Side-chain recognition at the surface of a Corynebacterium NYN domain

The site on this Corynebacterium NYN domain-containing protein mixes aromatic and small nonpolar side chains with polar and charged ones. A binder must cover the greasy parts without stranding polar groups away from water or a bonding partner. Here that task falls to an 84-residue minibinder. Structures and outcomes alike are computed, with no measured affinities behind them.

Target sequence: MYTSRNQHFLDIENLCGTPDLYPEILTSTFHDYVHVTQAAPHDQFTVSTSHHNYTVAAFALRDIRSVHLLPPRSGPDGADMALIDGIAASRLNKNVDQICIGSGDHIFAFALTRLNNLGFHTTAVSRPEACSLHITRAASRVLYLPDRTTTHITYAQEIA

Starting binder: MSMQLLKQIPPKKNLWLALFYDKKTKKYYLFKANVSGGYMKQKTDVFDTVEELEKKFKKYVKKNFSKKLQEKLTKKLKEGLKKV

Predicted complex (target, then binder):
């Protein structure tokens, strides 16, 4: 029996849109990600964070058995570089896997282009307000998380 | 947001121990995790009261850690509880 499987590489801080994670934003963002990608139960998720978000991420993702939480990496863009290295080191099967990168950050455009050149179908997932043009040009497909700023704007109008 | 990290209490290597509090439900979460090779094995205990939490925590650290480390971890737990 043939089983299609997506491999997901998540820049969860970028997807959440905040440098300081808390469990609810991560859980909500992950739920939205799974919905827009239509992720299957057996899909694999590789997740990176900075050092200061690691414990929150581990807690928020604790019940998802298909999550590989990468060790945090120090330095500028350390979490991004860990994720890029994770993509390069992964054992991907062109006949089965479709590759999803959860980030709008242009730093991942090179990884998307390389995967396309290797014959993979790639999807990038981003917050709609934060997707770089480099990502939209490099990915085979771009998907967007729901727009949270509309809800925030409505609350601000009611208070003012 | 209702859930907050009160204190992380890392005893060694791949082992994570952390206290969360959900101010909406007023419940304490003792997060215990071992992350190895990118995979996580965890057990999270949920408590209604500080007394139940402290009893379970004392039993856990007594079983798993040296007496010196038990005292350090217990002190860190109490520091986290002061944030509530």
């Amino acid at each position: 029996m043939y089983t299609s499987r997506n491999q997901h590489f998540l820049d969860i801080e970028n997807l959440c849109g905040t440098p300081d994670l808390y469990p609810e934003i991560l859980t909500s963002t992950f739920h939205d990600y799974v919905h827009v990608t239509q992720a299957a139960p057996h899909d694999q998720f590789t997740v990176s964070t900075s050092h200061h978000n690691y414990t929150v991420a581990a807690f928020a993702l604790r019940d998802i058995r298909s999550v590989h939480l990468l060790p945090p990496r120090s330095g500028p863009d350390g979490a991004d570089m860990a994720l890029i290295d994770g993509i390069a080191a992964s054992r991907l099967n062109k006949n089965v896997d479709q590759i999803c990168i959860g980030s709008g950050d242009h730093i991942f455009a090179f990884a998307l282009t390389r995967l396309n050149n290797l014959g993979f179908h790639t999807t990038a997932v981003s917050r709609p307000e934060a997707c770089s043009l480099h990502i939209t040009r490099a990915a085979s497909r771009v998907l967007y998380l729901p727009d949270r700023t509309t809800t925030h704007i409505t609350y601000a109008q009611e208070i003012a | 947001m209702s859930m907050q990290l009160l204190k992380q209490i890392p005893p060694k290597k791949n082992l994570w121990l952390a206290l969360f509090y959900d101010k909406k439900t007023k419940k304490y979460y003792l997060f215990k995790a071992n992350v190895s090779g990118g995979y996580m094995k965890q057990k999270t205990d949920v408590f209604d009261t500080v007394e139940e939490l402290e009893k379970k925590f004392k039993k856990y650290v007594k079983k798993n850690f040296s007496k010196k480390l038990q005292e350090k971890l217990t002190k860190k737990l109490k520091e986290g509880l002061k944030k509530v």

The binder lays its strands against the target's helical residues P23, Y54, T55, V56, A58 and F59. Each trial alters the binder and is compared with the baseline, the best design so far.

1. With S2G and F31L, predicted affinity for the target falls. In the binder's N-terminal loop, G2 keeps the backbone hydrogen bond to target E24 but lacks serine's side-chain bond. On the third strand, F31 lies against target A58, F59 and R62, whereas L31 meets T55 instead. Either change could be responsible, and neither is kept.

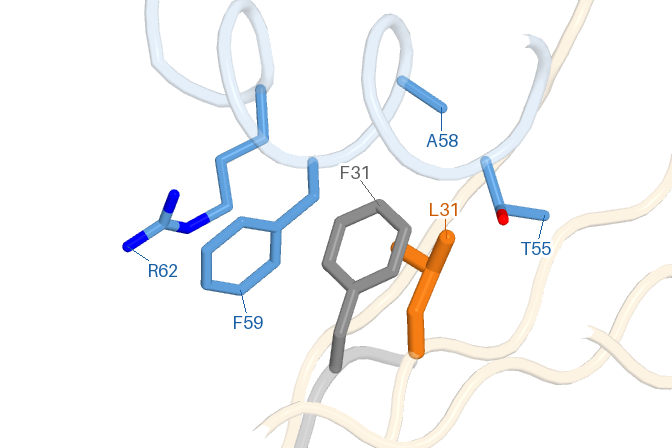
F31L beside target T55, A58, F59 and R62, with the old side chain gray, the new one orange and target residues blue. Only one of the repeated predictions is pictured each time, with dashes for its possible hydrogen bonds; only those that persist from model to model count as bonds in the text.

2. For W16D with F31E, modelled binding deteriorates sharply, and the binder has no reliable placement. W16, on its second strand, had rested against target Y54. Both substitutions trade an aromatic ring for a carboxylate, which is probably costly to bury, though their effects cannot be separated.

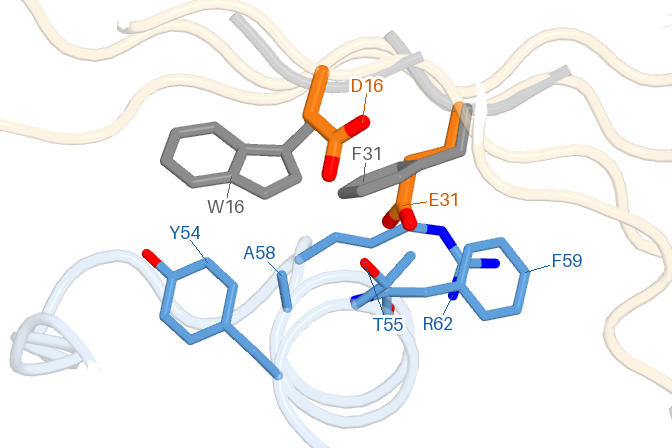
F31E and W16D, overlaid on the earlier pose, with target Y54, T55, A58, F59 and R62.

3. Introducing F31Y alone greatly lowers predicted affinity and leaves the binding geometry uncertain. The only addition is a hydroxyl, which suggests that the space by target A58, F59 and R62 poorly accommodates a longer ring with a polar tip.

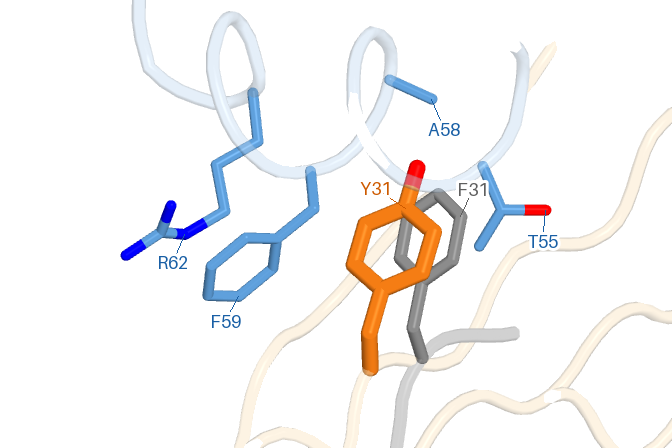
F31Y with target T55, A58, F59 and R62.

4. Together, F31Y and Y39W make the binder bind much worse in the model. This time Y31 settles against target A58 and F59, but misses R62. On the binder's fourth strand, W39 gives up tyrosine's contact with target H68, and neighboring G38 loses its backbone bond to target L69. The starting design remains the baseline.

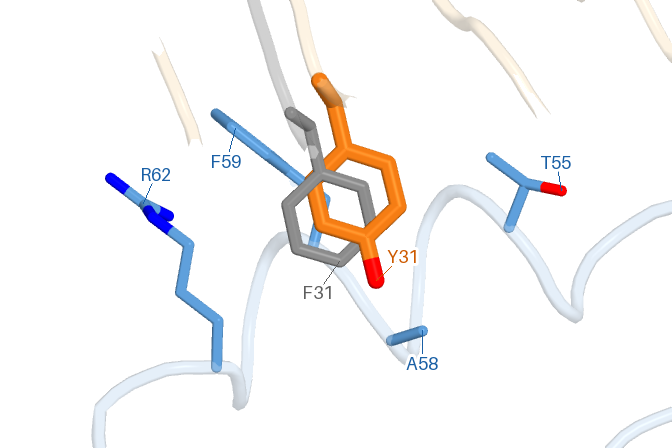
F31Y in the double variant, with target T55, A58, F59 and R62.

5. F20Y is predicted to render the binder far less sticky, with no dependable bound arrangement. F20, on the second strand, nestles among target P23, T55, V56 and F59. A hydroxyl in this largely nonpolar cluster would plausibly shed water without finding a partner.

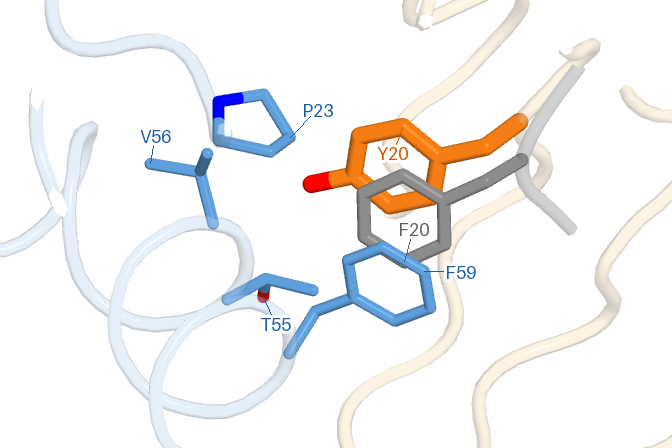
F20Y among target P23, T55, V56 and F59.

6. With W16F, predicted affinity rises. Tryptophan touches only target Y54, while phenylalanine lies against Y54, T55 and A58. The smaller ring apparently fits closer to the helix while still offering a broad nonpolar face. W16F enters the baseline.

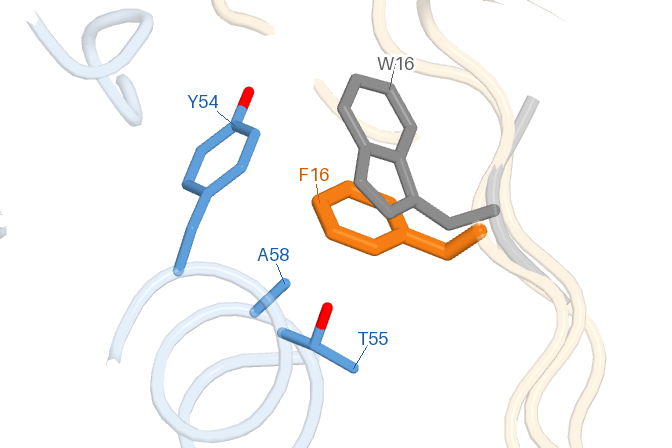
W16F with target Y54, T55 and A58.

7. For M40S with V46E, both on the fourth strand, computed binding deteriorates. Methionine covers target A58 and R62, but the short, polar serine merely grazes Y54. Position 46 has no lasting target contact in either form. Lost nonpolar coverage is the likelier cause, although V46E could act indirectly. Both are dropped.

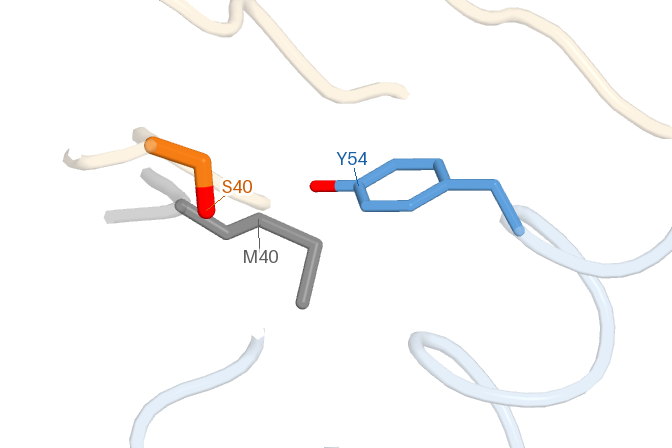
M40S near target Y54, with the old binder overlaid on the new pose.

8. Introducing Q42F greatly lowers predicted affinity. Q42, also on the fourth strand, leans on target R62 and hydrogen-bonds to D63. Phenylalanine retains the R62 contact but cannot make the bond, and binder S2 also loses its side-chain bond to target E24. Nonpolar bulk seems a poor replacement for the amide here.

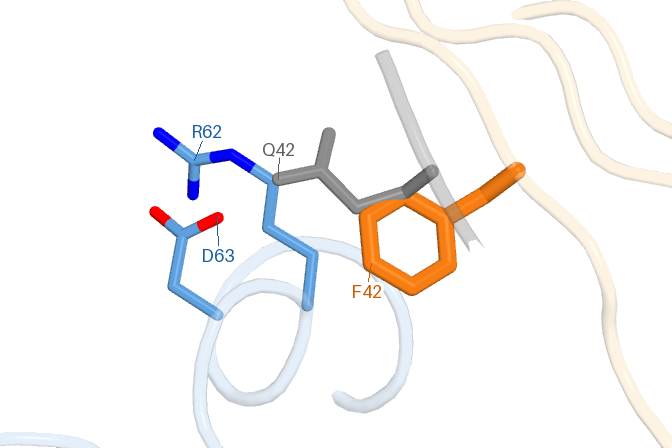
Q42F with target R62 and D63.

9. Combining M1G with Q42F is expected to make the binder bind much worse than the baseline. The terminal methionine rests on target Y22, whereas glycine only brushes Y22 and E24. F42 again lacks the bond to target D63. Since Q42F alone already causes a large predicted loss, the cost of M1G is unknown.

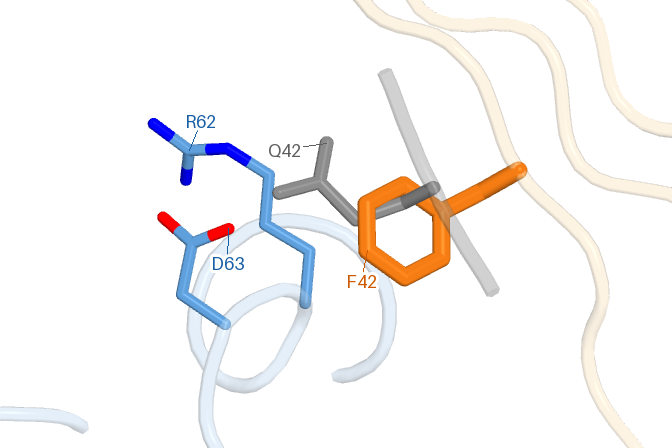
Q42F in the variant also carrying M1G, with target R62 and D63.

10. L5Q and F20L render the binder far less sticky in the prediction. On the first strand, Q5 exchanges leucine's contact with target V56 for a hydrogen bond and contact with T55. L20 keeps only target F59, losing P23, T55 and V56, and the binder's N-terminus releases target Y22 and its bonds to E24. The new hydrogen bond apparently cannot offset these losses.

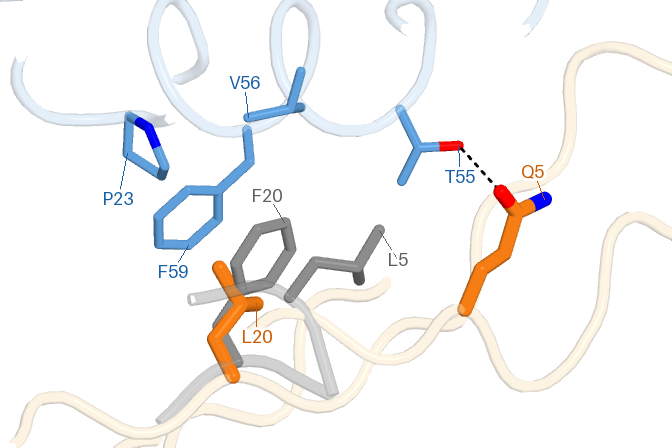
F20L and L5Q with target P23, T55, V56 and F59.

11. With M3E and Q42E, predicted affinity falls steeply. M3, on the first strand, touches target P23 and F59 and bonds through its backbone to E24. The binder now shifts: E3 keeps F59 and forms a salt bridge with target R62, while E42 leaves R62 and D63 and only skims Y54 and A58. Repulsion from the target's acidic E24 and D63 may contribute. The pair is discarded.

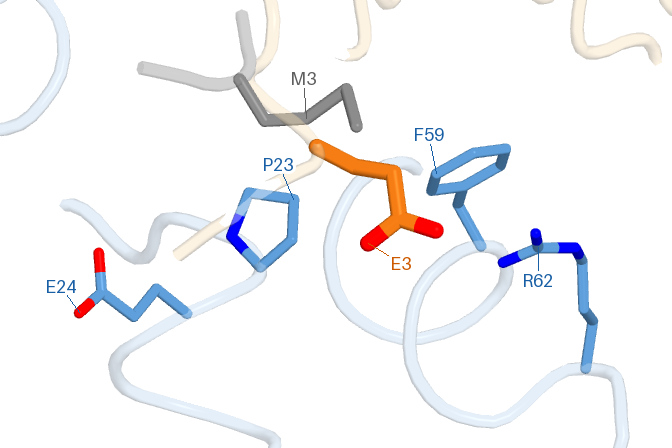
M3E with target P23, E24, F59 and R62.

12. For L5D, modelled binding deteriorates severely, and no trustworthy placement emerges. Leucine had covered target V56. Aspartate, like glutamine earlier, puts a polar group where hydrocarbon seems preferred, and its charge should make burial harder still.

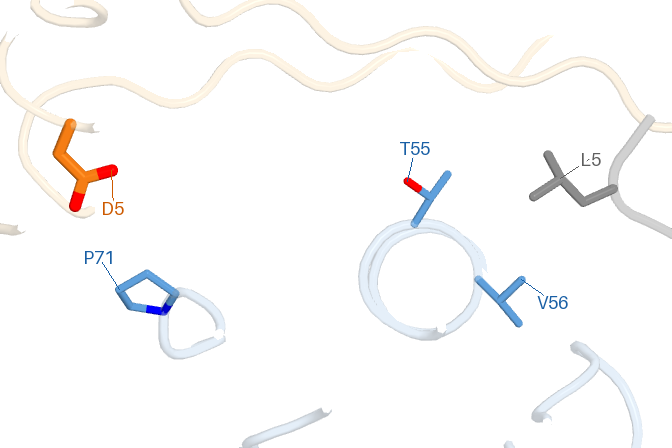
L5D, overlaid on the earlier pose, with target T55, V56 and P71.

13. Introducing F31Q greatly lowers predicted affinity, leaving the complex poorly defined. Glutamine is neutral, so charge is not needed for a loss at this position. Together with the tyrosine and glutamate variants, it suggests that target A58 and F59 favor a wholly nonpolar neighbor.

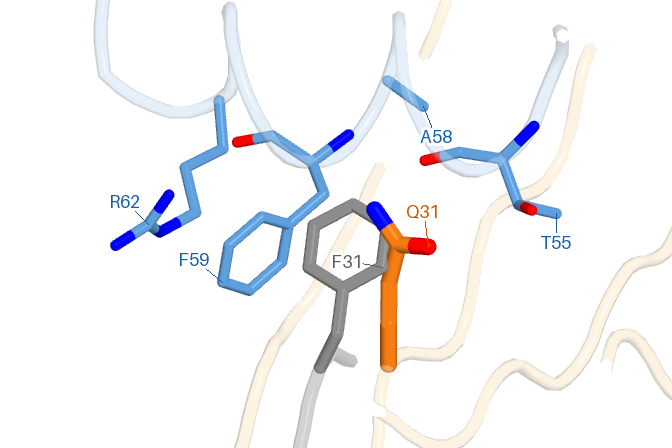
F31Q with target T55, A58, F59 and R62.

14. P10N and F31L make the binder bind better in the model. In the loop after the first strand, proline has no lasting target contact, but N10 touches and hydrogen-bonds to target H51. L31 retains target A58 and F59 while releasing R62. Binder Q8 gains bonds to the target backbone at H51 and T55, although the G38 bond to target L69 is lost. F31L also appeared in trial 1, with a different partner and baseline and the opposite result, so neither substitution can take sole credit. Both join the baseline.

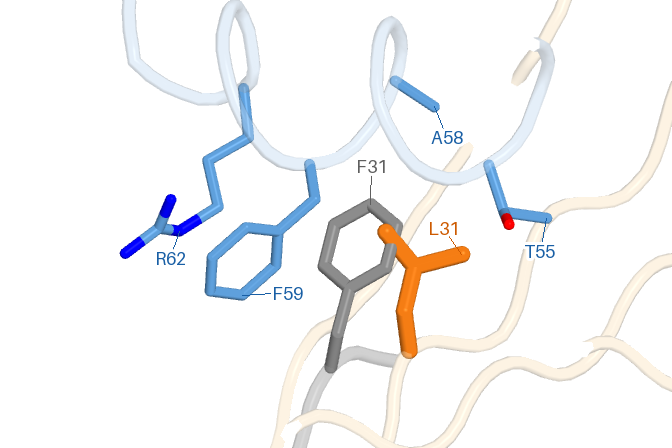
F31L in the variant also carrying P10N, with target T55, A58, F59 and R62.

15. K41R with Q42F is predicted to render the binder far less sticky. Neither lysine nor arginine at fourth-strand position 41 engages the target steadily. In this baseline, Q42 bonds to the backbone of target A58 and touches A58 and R62. F42 keeps only R62, and binder L31 loses target A58 and F59. The amide again appears useful, even with a different bonding partner.

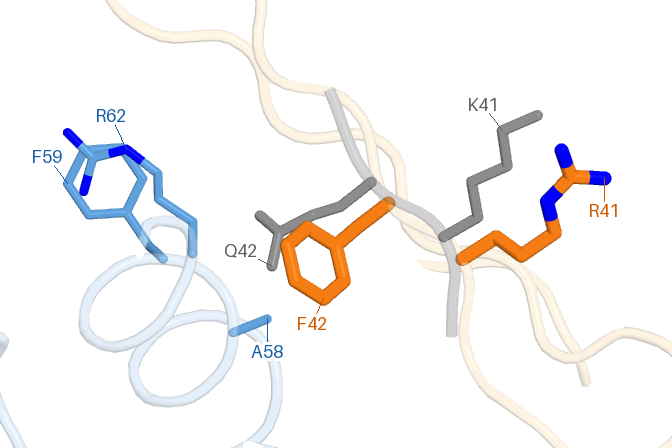
Q42F and K41R with target A58, F59 and R62.

16. With F16V, predicted affinity falls sharply. F16 now spans target H51, Y54, T55 and P72, of which valine reaches only T55. Binder Q8 also loses its bonds to the target backbone. Valine is probably too short for this surface, just as tryptophan seems larger than ideal, and F16 stays.

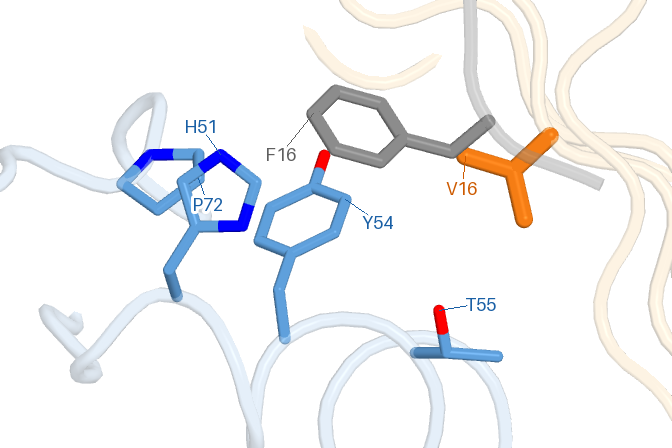
F16V with target H51, Y54, T55 and P72.

The best design is that of trial 14, carrying P10N, W16F and F31L. It is predicted to bind far better than the starting binder, with a confidently modelled interface.

Final binder: MSMQLLKQINPKKNLFLALFYDKKTKKYYLLKANVSGGYMKQKTDVFDTVEELEKKFKKYVKKNFSKKLQEKLTKKLKEGLKKV

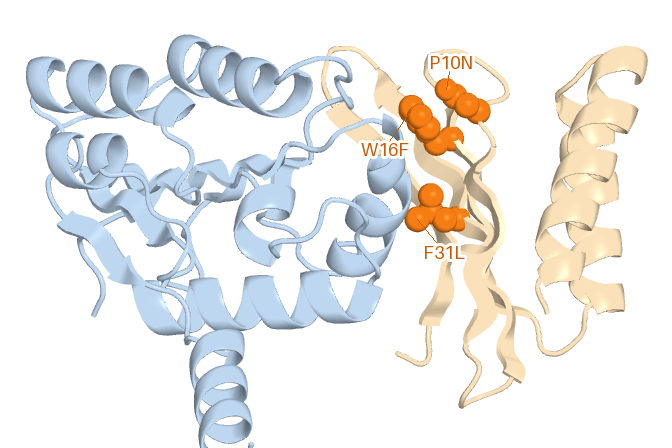
The final complex, with the target pale blue, the binder pale orange and side chains that differ from the start as orange spheres.

The predictions favor a nonpolar center with hydrogen bonds around it. Binder positions 16 and 20 do best with phenylalanine, the first against target H51, Y54, T55 and P72, the second against P23, V56 and F59. Position 31 suits leucine or phenylalanine beside target A58 and F59, and position 5 suits leucine over V56. The methionines at 3 and 40 appear worth keeping, though they were changed only in pairs. At the edges, the favored design bonds binder S2 to target E24, Q8 to H51 and T55, N10 to H51, and Q42 to A58. The predictions argue against hydroxyls, amides or charges in the nonpolar center, small side chains at 16, and phenylalanine in place of Q42. A new salt bridge or hydrogen bond is not expected to help if it comes at the expense of that center.